# Substitutions in a minibinder against an Actinoplanes HTH crp-type domain-containing protein

The target is an HTH crp-type domain-containing protein from Actinoplanes.

Target sequence: MTDPHRQIVFAGGSPWAAFSQNEMYKLAGESSTGPLHIRVLFAAMGKMNAFGHAELRVGELARILGTVTDTGEVMACRRDSVSAAIKEAKSRGLIAPESKARCLVLRHHIFQKSTKDRWRCSVHDLD

Starting binder: MSREISDDDILAMSVEVEDENNERFKERLRIGRILEKDLSDNFQVFIIFRRRNGKLVLSVFIRRS

Computed backbone of the complex, before any changes:
């Protein structure tokens, strides 16, 4: 049984505790949370790996940012709205400029980083 | 102005640093203030500073209203 007061102390750049990441991801999917660019930040926080790369499947971000219909179906967020939300999040400095819908990148100052490994994700590692 | 944190509050960010000049402290504080301004009225944001063993601790909590 998980104690909600228990916090994982970051040691050398480890990601946030599983409870915080799970809650951030949950908030990202709720339209009541706030504007789309904040929900993009929360999706990134909830999905990030140890390097701050939140790799997402095709269409996954659009579904996270979507709405739930009366029948319980997810209506994906429009592509232009997702793109605009990513752009706004970049302009506010919430996510790194190299972020894409397939991989949102958090600036390393948002979390502690403990490793010098070069692999980041399947989206950004080709250079 | 009570800043009492409850079991139901969501810890969004936390950092323990030697002082306020640390870049991670500054960035988390900056993002916390954006959240304070931009989250919907369904939420409250608490940005909490304390000293602990000579270090500065910043915590950002989100409370559903």

All structures and effects described here come from computation, not from experiment.

## Leu39Val and Phe61Tyr

Leu39Val and Phe61Tyr are predicted to impair binding severely relative to the template, the best design so far and initially the starting binder. Leu39, on the binder's helix, rests against target Thr33 and Phe42, while Phe61 in its third strand has no steady partner. Valine may be too short to fill leucine's place, but the variant cannot be positioned reliably enough to tell.

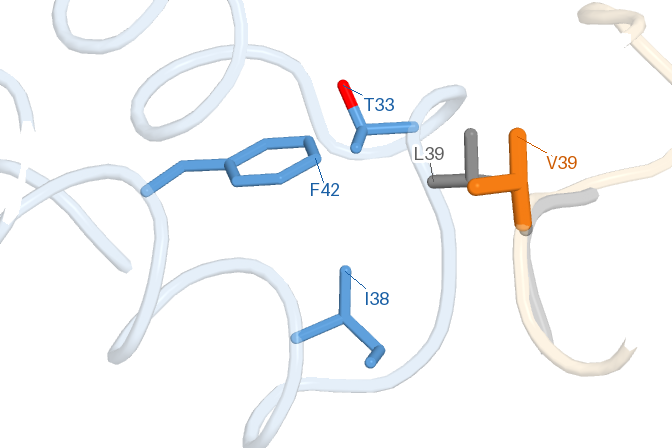
Leu39Val overlaid on the template near target Thr33, Ile38 and Phe42, with the old side chain gray, the new orange and target residues blue. Only one of the repeated predictions is pictured each time, with dashes for its possible hydrogen bonds; the discussion ignores those that don't recur across predictions.

## Ile10Trp and Arg24His

With Ile10Trp and Arg24His, predicted binding is greatly impaired. In the template, first-strand Ile10 lies against target Glu23 and Leu27, and helical Arg24 against target His109 and Gln112. Tryptophan could be too bulky here, though no dependable complex emerges to show a clash.

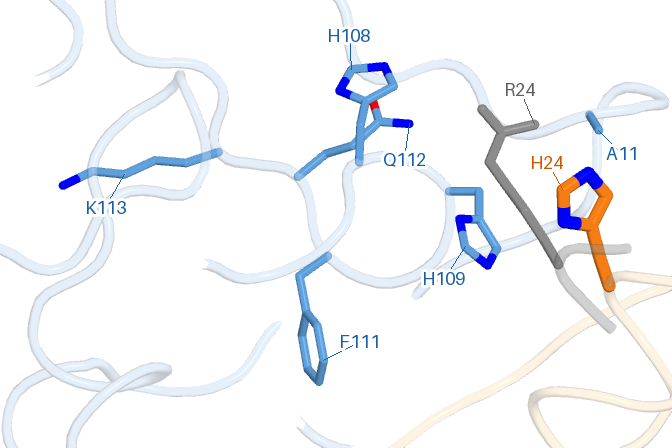
Arg24His beside target His109, Phe111 and Gln112.

## Ser14Ala and Ser40Lys

Combining Ser14Ala with Ser40Lys is predicted to impair binding sharply, leaving the binder's placement uncertain. First-strand Ser14 has no stable contact, whereas Ser40, at the helix end, hydrogen-bonds to the backbone of target Ser32 and Thr33. A long lysine may not suit so close an approach.

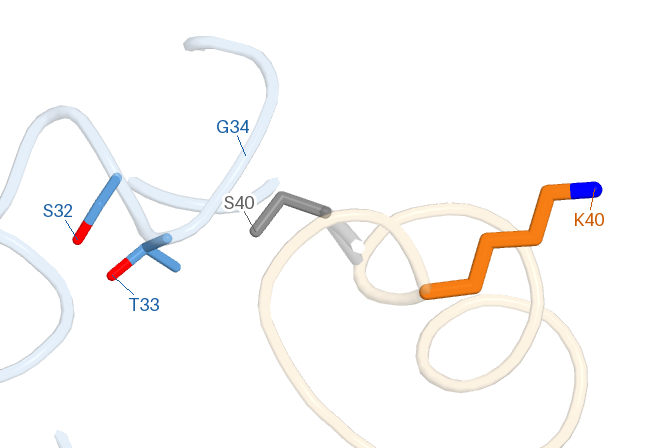
Ser40Lys overlaid on the template near target Ser32, Thr33 and Gly34.

## Met13Val and Glu27Tyr

Met13Val and Glu27Tyr heavily impair modelled binding. Met13 in the first strand only grazes target Met45, but helical Glu27 forms a salt bridge with target Arg107 and touches target His109. Tyrosine cannot supply that negative charge, which may be why the variant finds no convincing fit.

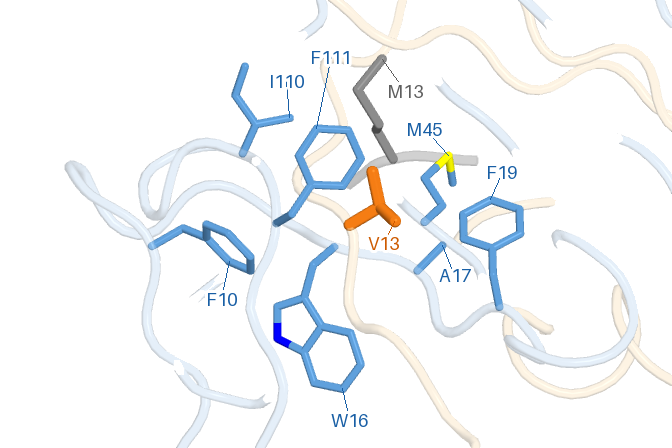
Met13Val among target Phe19, Met45 and Ile110.

## Ala12Met and Ile34Val

The variant carrying Ala12Met and Ile34Val is expected to bind far more weakly. First-strand Ala12 meets target Met24, and helical Ile34 meets target Leu94. Methionine might crowd the first site or valine underfill the second, but the new contacts cannot be assigned.

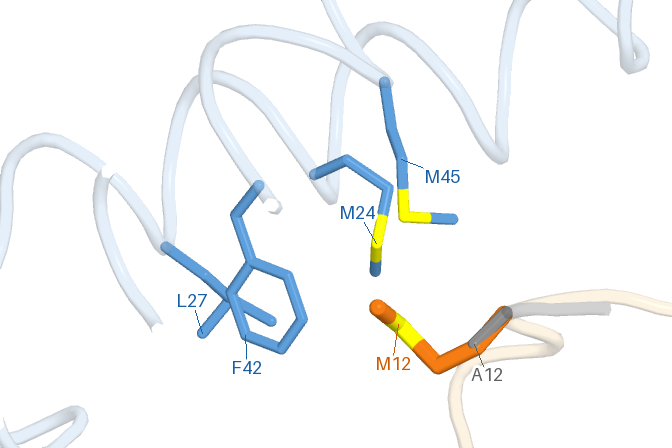
Ala12Met overlaid on the template near target Met24, Leu27, Phe42 and Met45.

## Ala12Val and Ser14Ala

Ala12Val and Ser14Ala are predicted to improve binding, and both enter the template. Val12 reaches target Met45, where alanine touched target Met24. Ala14 gains contacts with target Ile8 and Phe10 and a backbone hydrogen bond to target Ala17. Binder Glu16 and Val57 also meet target Phe10.

Compact nonpolar side chains seem to help the first strand settle on this hydrophobic surface, though neither substitution is isolated. The earlier loss with Ser14Ala now looks more attributable to Ser40Lys.

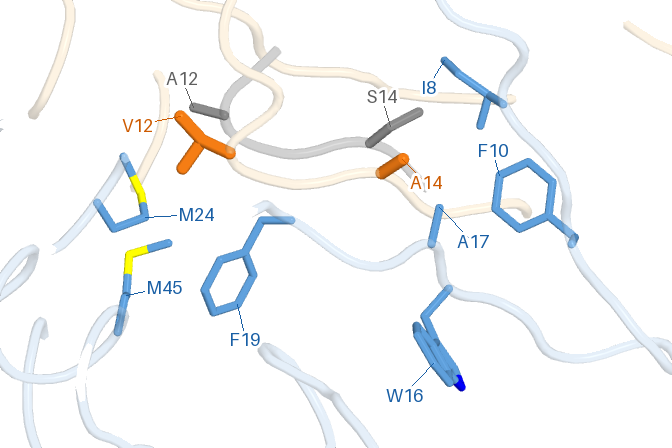
Ser14Ala and Ala12Val with target Ile8, Phe10, Ala17, Met24 and Met45.

## Glu23Pro and Lys55Arg

Introducing Glu23Pro and Lys55Arg impairs predicted binding. Helical Pro23 gains a contact with target His109 that glutamate lacked, and binder Leu11 adds a hydrogen bond to target Ser20. Third-strand position 55 has no steady partner with either residue. These contacts do not explain the loss.

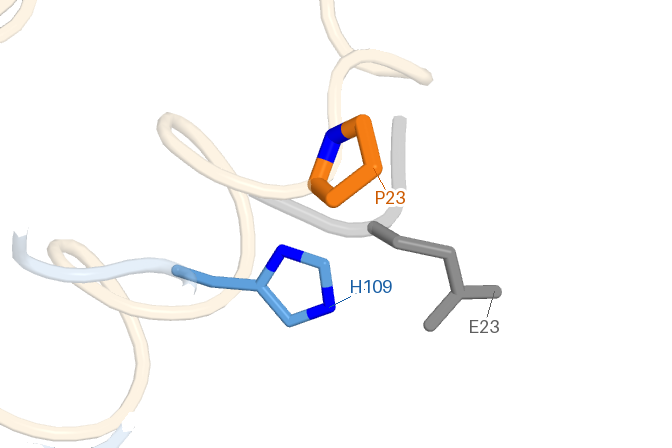
Glu23Pro next to target His109.

## Leu11Val, Phe61Trp and Ile62Tyr

Together, Leu11Val, Phe61Trp and Ile62Tyr are predicted to impair binding greatly. Binder Leu11 skims target residues 17 to 20, Phe61 now touches target Ile8, and Ile62 sits against target Phe42. Enlarging two neighboring strand residues may overfill the interface, although no trustworthy arrangement is available to check.

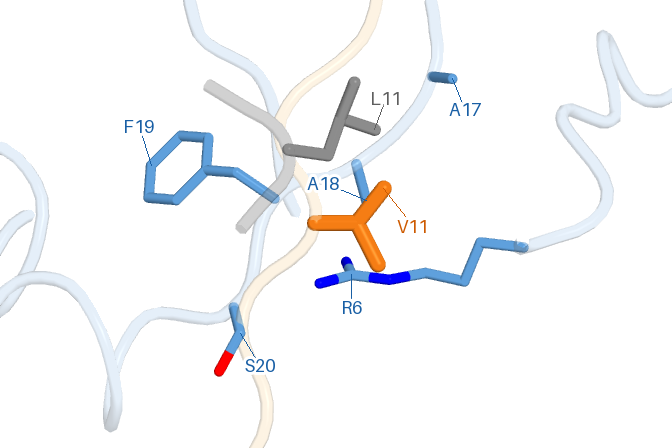
Leu11Val overlaid on the template near target Ala17, Ala18, Phe19 and Ser20.

## Ile5Ser, Met13Val and Arg64Lys

Ile5Ser, Met13Val and Arg64Lys strongly impair computed binding, and the complex is poorly defined. Loop residue Ile5 has no lasting contact, Met13 brushes target Ile110, and third-strand Arg64 pairs with target Glu30. Lysine keeps the charge, so the contacts offer no clear cause. Met13Val is suspect, having now accompanied two large losses.

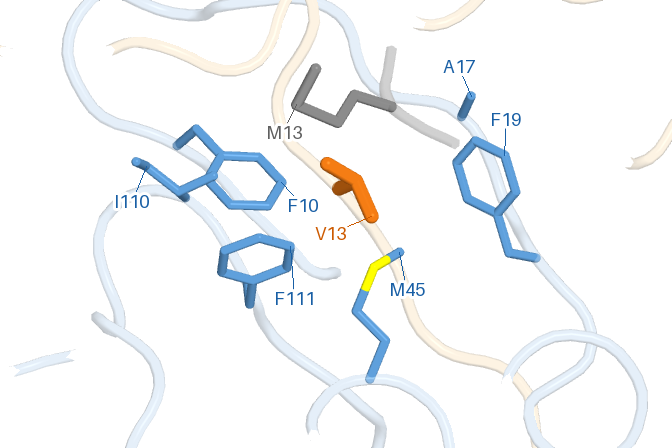
Met13Val with target Phe10, Phe19, Met45 and Ile110.

## Glu23Pro, Arg28His and Lys37Glu

The helix substitutions Glu23Pro, Arg28His and Lys37Glu improve predicted binding, and all are carried forward. Pro23 touches target His109. His28 retains arginine's packing and hydrogen bond with target Ile110, but not its bond to the backbone of target His109. Glu37 forms a salt bridge with target Arg92, where lysine had no partner.

The binder also shifts, and its residues 14 and 16 leave target Phe10. The new charge pair is a plausible contributor, especially as Pro23 made the same contact earlier in a variant that lost ground.

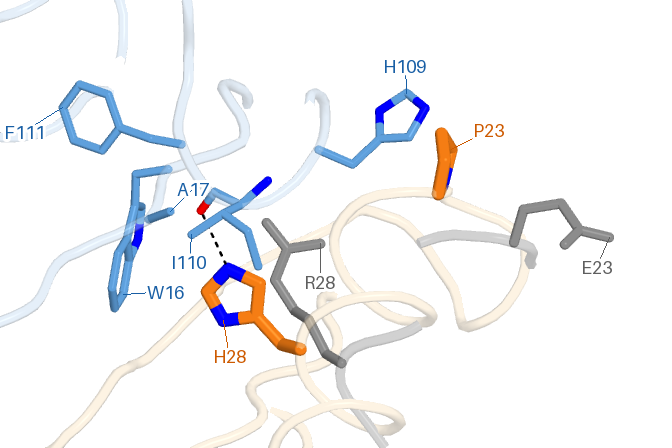
Arg28His and Glu23Pro near target Trp16, His109 and Ile110.

## Ala14Met, Arg30Ser and Asp38His

With Ala14Met, Arg30Ser and Asp38His, binding is predicted to be badly impaired. In the template, Ala14 now lies against target Trp16 and pairs with the backbone of target Ala18. Arg30 hydrogen-bonds to the backbone of target Arg92 and Gly93, while Asp38 bonds to target His37 and forms a salt bridge with target Arg92. The variant has no reliable placement, perhaps because it loses polar anchors while crowding the strand.

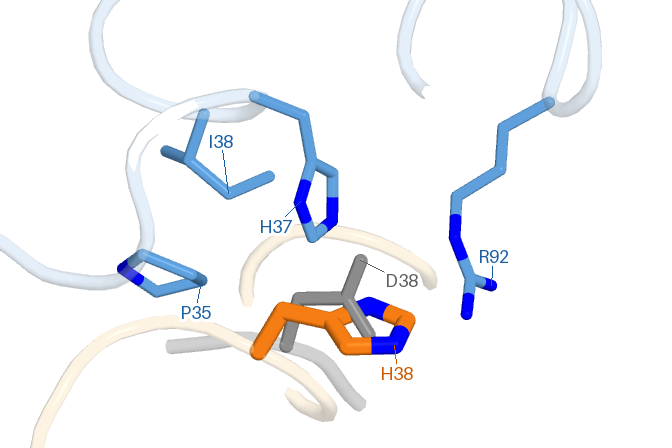
Asp38His beside target His37, Ile38 and Arg92.

## Arg24His and Ile62Arg

Arg24His paired with Ile62Arg impairs modelled binding. His24 still engages target His109 and Gln112. Arg62 trades a glancing contact with target Leu27 for a salt bridge to target Glu23, and new contacts appear near the target's N-terminus. However, binder Ile10, Leu39 and Arg64 lose target Leu27, Phe42 and Glu30, respectively. The added charge pairs apparently fail to repay these losses.

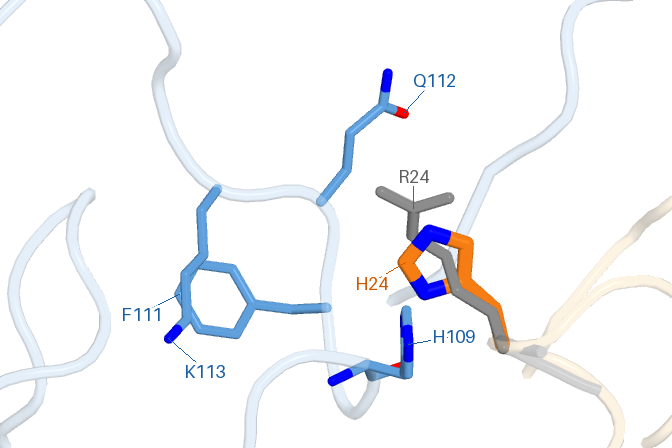
Arg24His with target His109, Gln112 and Lys113.

## Asp38Asn and Arg52Ser

Asp38Asn and Arg52Ser are predicted to impair binding. Asn38 stays against target Ile38, but loses the bond to target His37 and replaces the salt bridge to target Arg92 with a hydrogen bond. Second-strand position 52 gives up only a faint contact with target Trp16. Since asparagine resembles aspartate in shape, the charge probably matters.

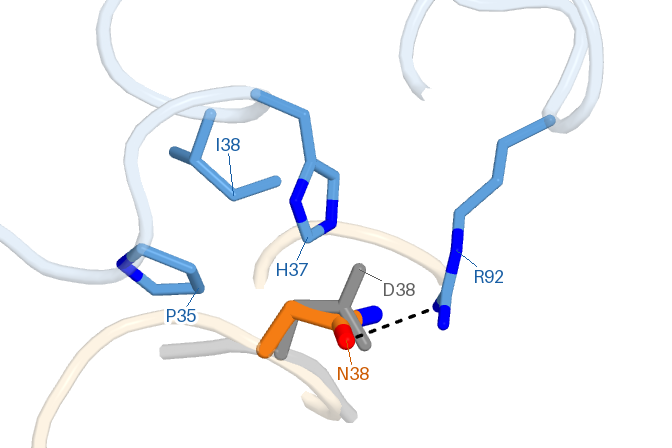
Asp38Asn near target His37, Ile38 and Arg92.

## Ile10Glu, His28Val and Glu37Trp

Ile10Glu, His28Val and Glu37Trp drastically impair expected binding, and the binder's position is unresolved. Glu10 would bring charge beside target Leu27, Val28 has no side-chain donor for the backbone of target Ile110, and Trp37 cannot form a salt bridge with target Arg92. Any of these could contribute.

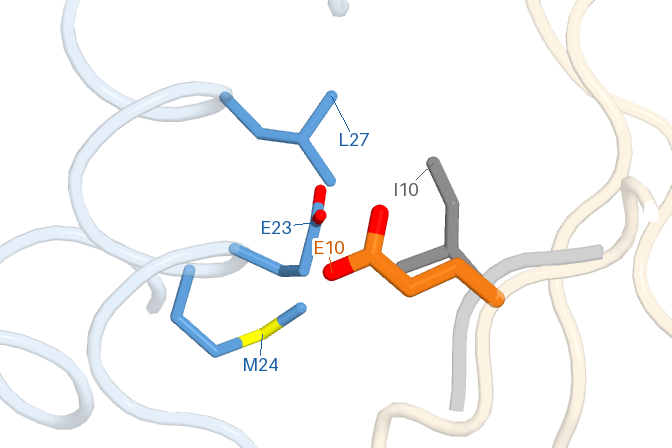
Ile10Glu overlaid on the template near target Glu23, Met24 and Leu27.

## Glu16Leu and Ile62Leu

Glu16Leu and Ile62Leu are predicted to improve binding, making this variant the template. First-strand Leu16 gives up glutamate's side-chain hydrogen bond to target Trp16 but keeps the backbone bond and packing. Leu62 rests on target Phe42, whereas isoleucine only grazed target Leu27. Both leucines plausibly suit their aromatic neighbors, though their contributions cannot be separated.

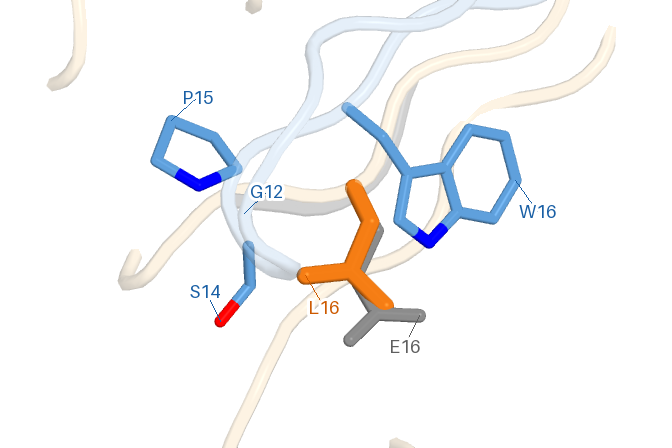
Glu16Leu beside target Ser14, Pro15 and Trp16.

## Glu27Asp and Arg30Asp

After Glu27Asp and Arg30Asp, predicted binding is severely impaired. Asp27 keeps the salt bridge to target Arg107 but loses target His109 and Ile110. Asp30 loses arginine's hold on target Arg92 and Gly93, likely because aspartate cannot donate hydrogen bonds to backbone carbonyls. The binder shifts, breaking its backbone pairing with target Trp16 and Ala18. Removing a like charge near target Arg107 evidently does not compensate.

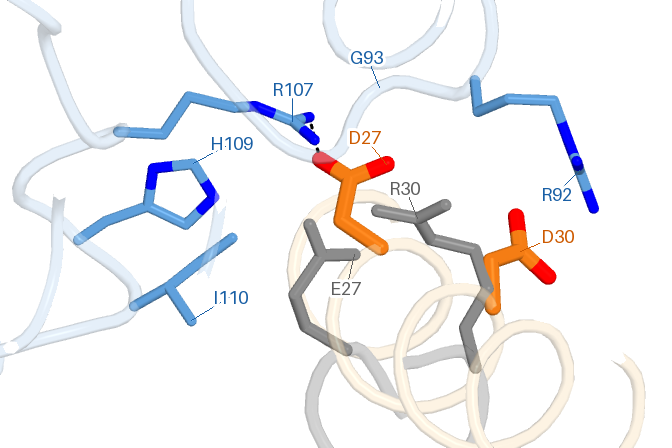
Glu27Asp and Arg30Asp with target Arg92, Gly93, Arg107, His109 and Ile110.

## Ser2Asp, Leu16Glu and Glu27Asp

The combination of Ser2Asp, Leu16Glu and Glu27Asp impairs computed binding. Loop position 2 has no steady contact either way. Glu16 leaves target Trp16 for target Pro15, and Asp27 hydrogen-bonds to target His109 but loses target Arg107 and Ile110. Both Asp27 variants suggest that spanning this patch takes glutamate's extra length.

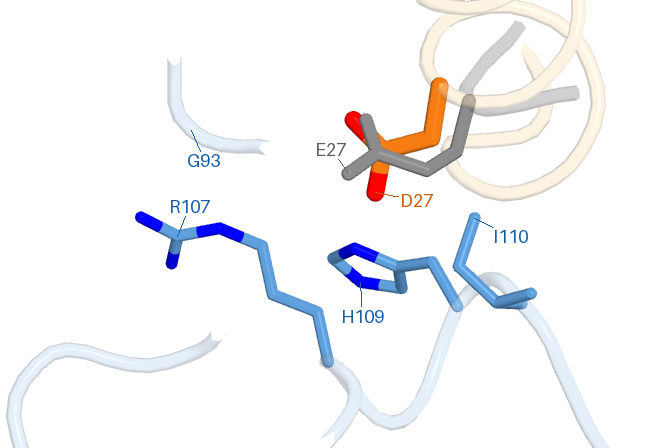
Glu27Asp near target Arg107, His109 and Ile110.

## Ala14Ser, His28Tyr and Leu62Ile

Ala14Ser, His28Tyr and Leu62Ile leave predicted binding essentially unchanged, so the template stays. Ser14 preserves the contacts with target Trp16 and Ala18, Tyr28 keeps those with target Ile110 while adding target Phe19, and Ile62 still meets target Phe42. These positions seem to tolerate residues that do the same job, although opposing effects could cancel.

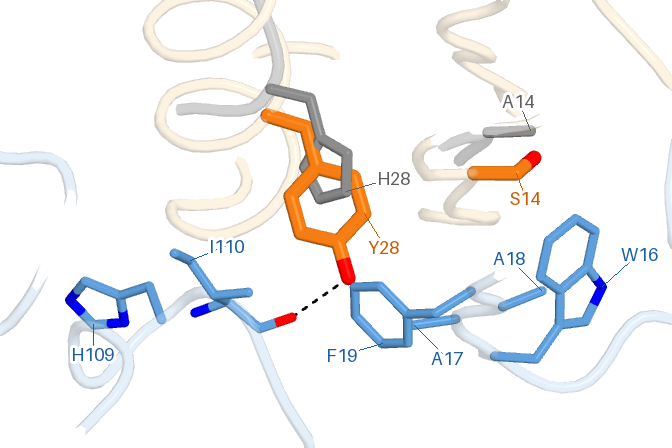
His28Tyr and Ala14Ser with target Trp16, Ala18, Phe19 and Ile110.

## What the predictions favor

The best design carries Ala12Val, Ser14Ala, Glu16Leu, Glu23Pro, Arg28His, Lys37Glu and Ile62Leu, which together are predicted to improve binding greatly over the start.

Final binder: MSREISDDDILVMAVLVEDENNPRFKEHLRIGRILEEDLSDNFQVFIIFRRRNGKLVLSVFLRRS

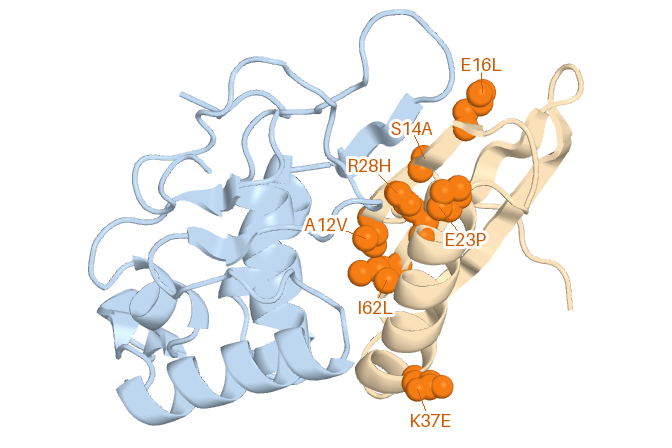
The final complex, with the target pale blue, the binder pale orange and the substituted side chains as orange spheres.

The predictions favor a first strand that pairs with the backbone of target Trp16 and Ala18 and is largely nonpolar. That means Ile10 against target Leu27, Val12 and Met13 around target Met45, a small residue at 14 and leucine at 16. Binder Leu35, Leu39 and a leucine or isoleucine at 62 cover target Phe42, while binder Ile31 and Ile34 cover target Leu94.

Along the helix, they favor Glu27 facing target Arg107, and Glu37 and Asp38 facing target Arg92. Hydrogen-bond donors suit the exposed target backbone: Arg30 for target Arg92 and Gly93, and histidine or tyrosine at 28 for target Ile110.

Because every variant combines substitutions, the warnings are inferences. On the binder, the predictions argue against shortening residues 13, 27 or 39, removing the charge at 38, replacing Arg30, placing long side chains at 14 or 40, and putting charged or aromatic residues at 10 or 62.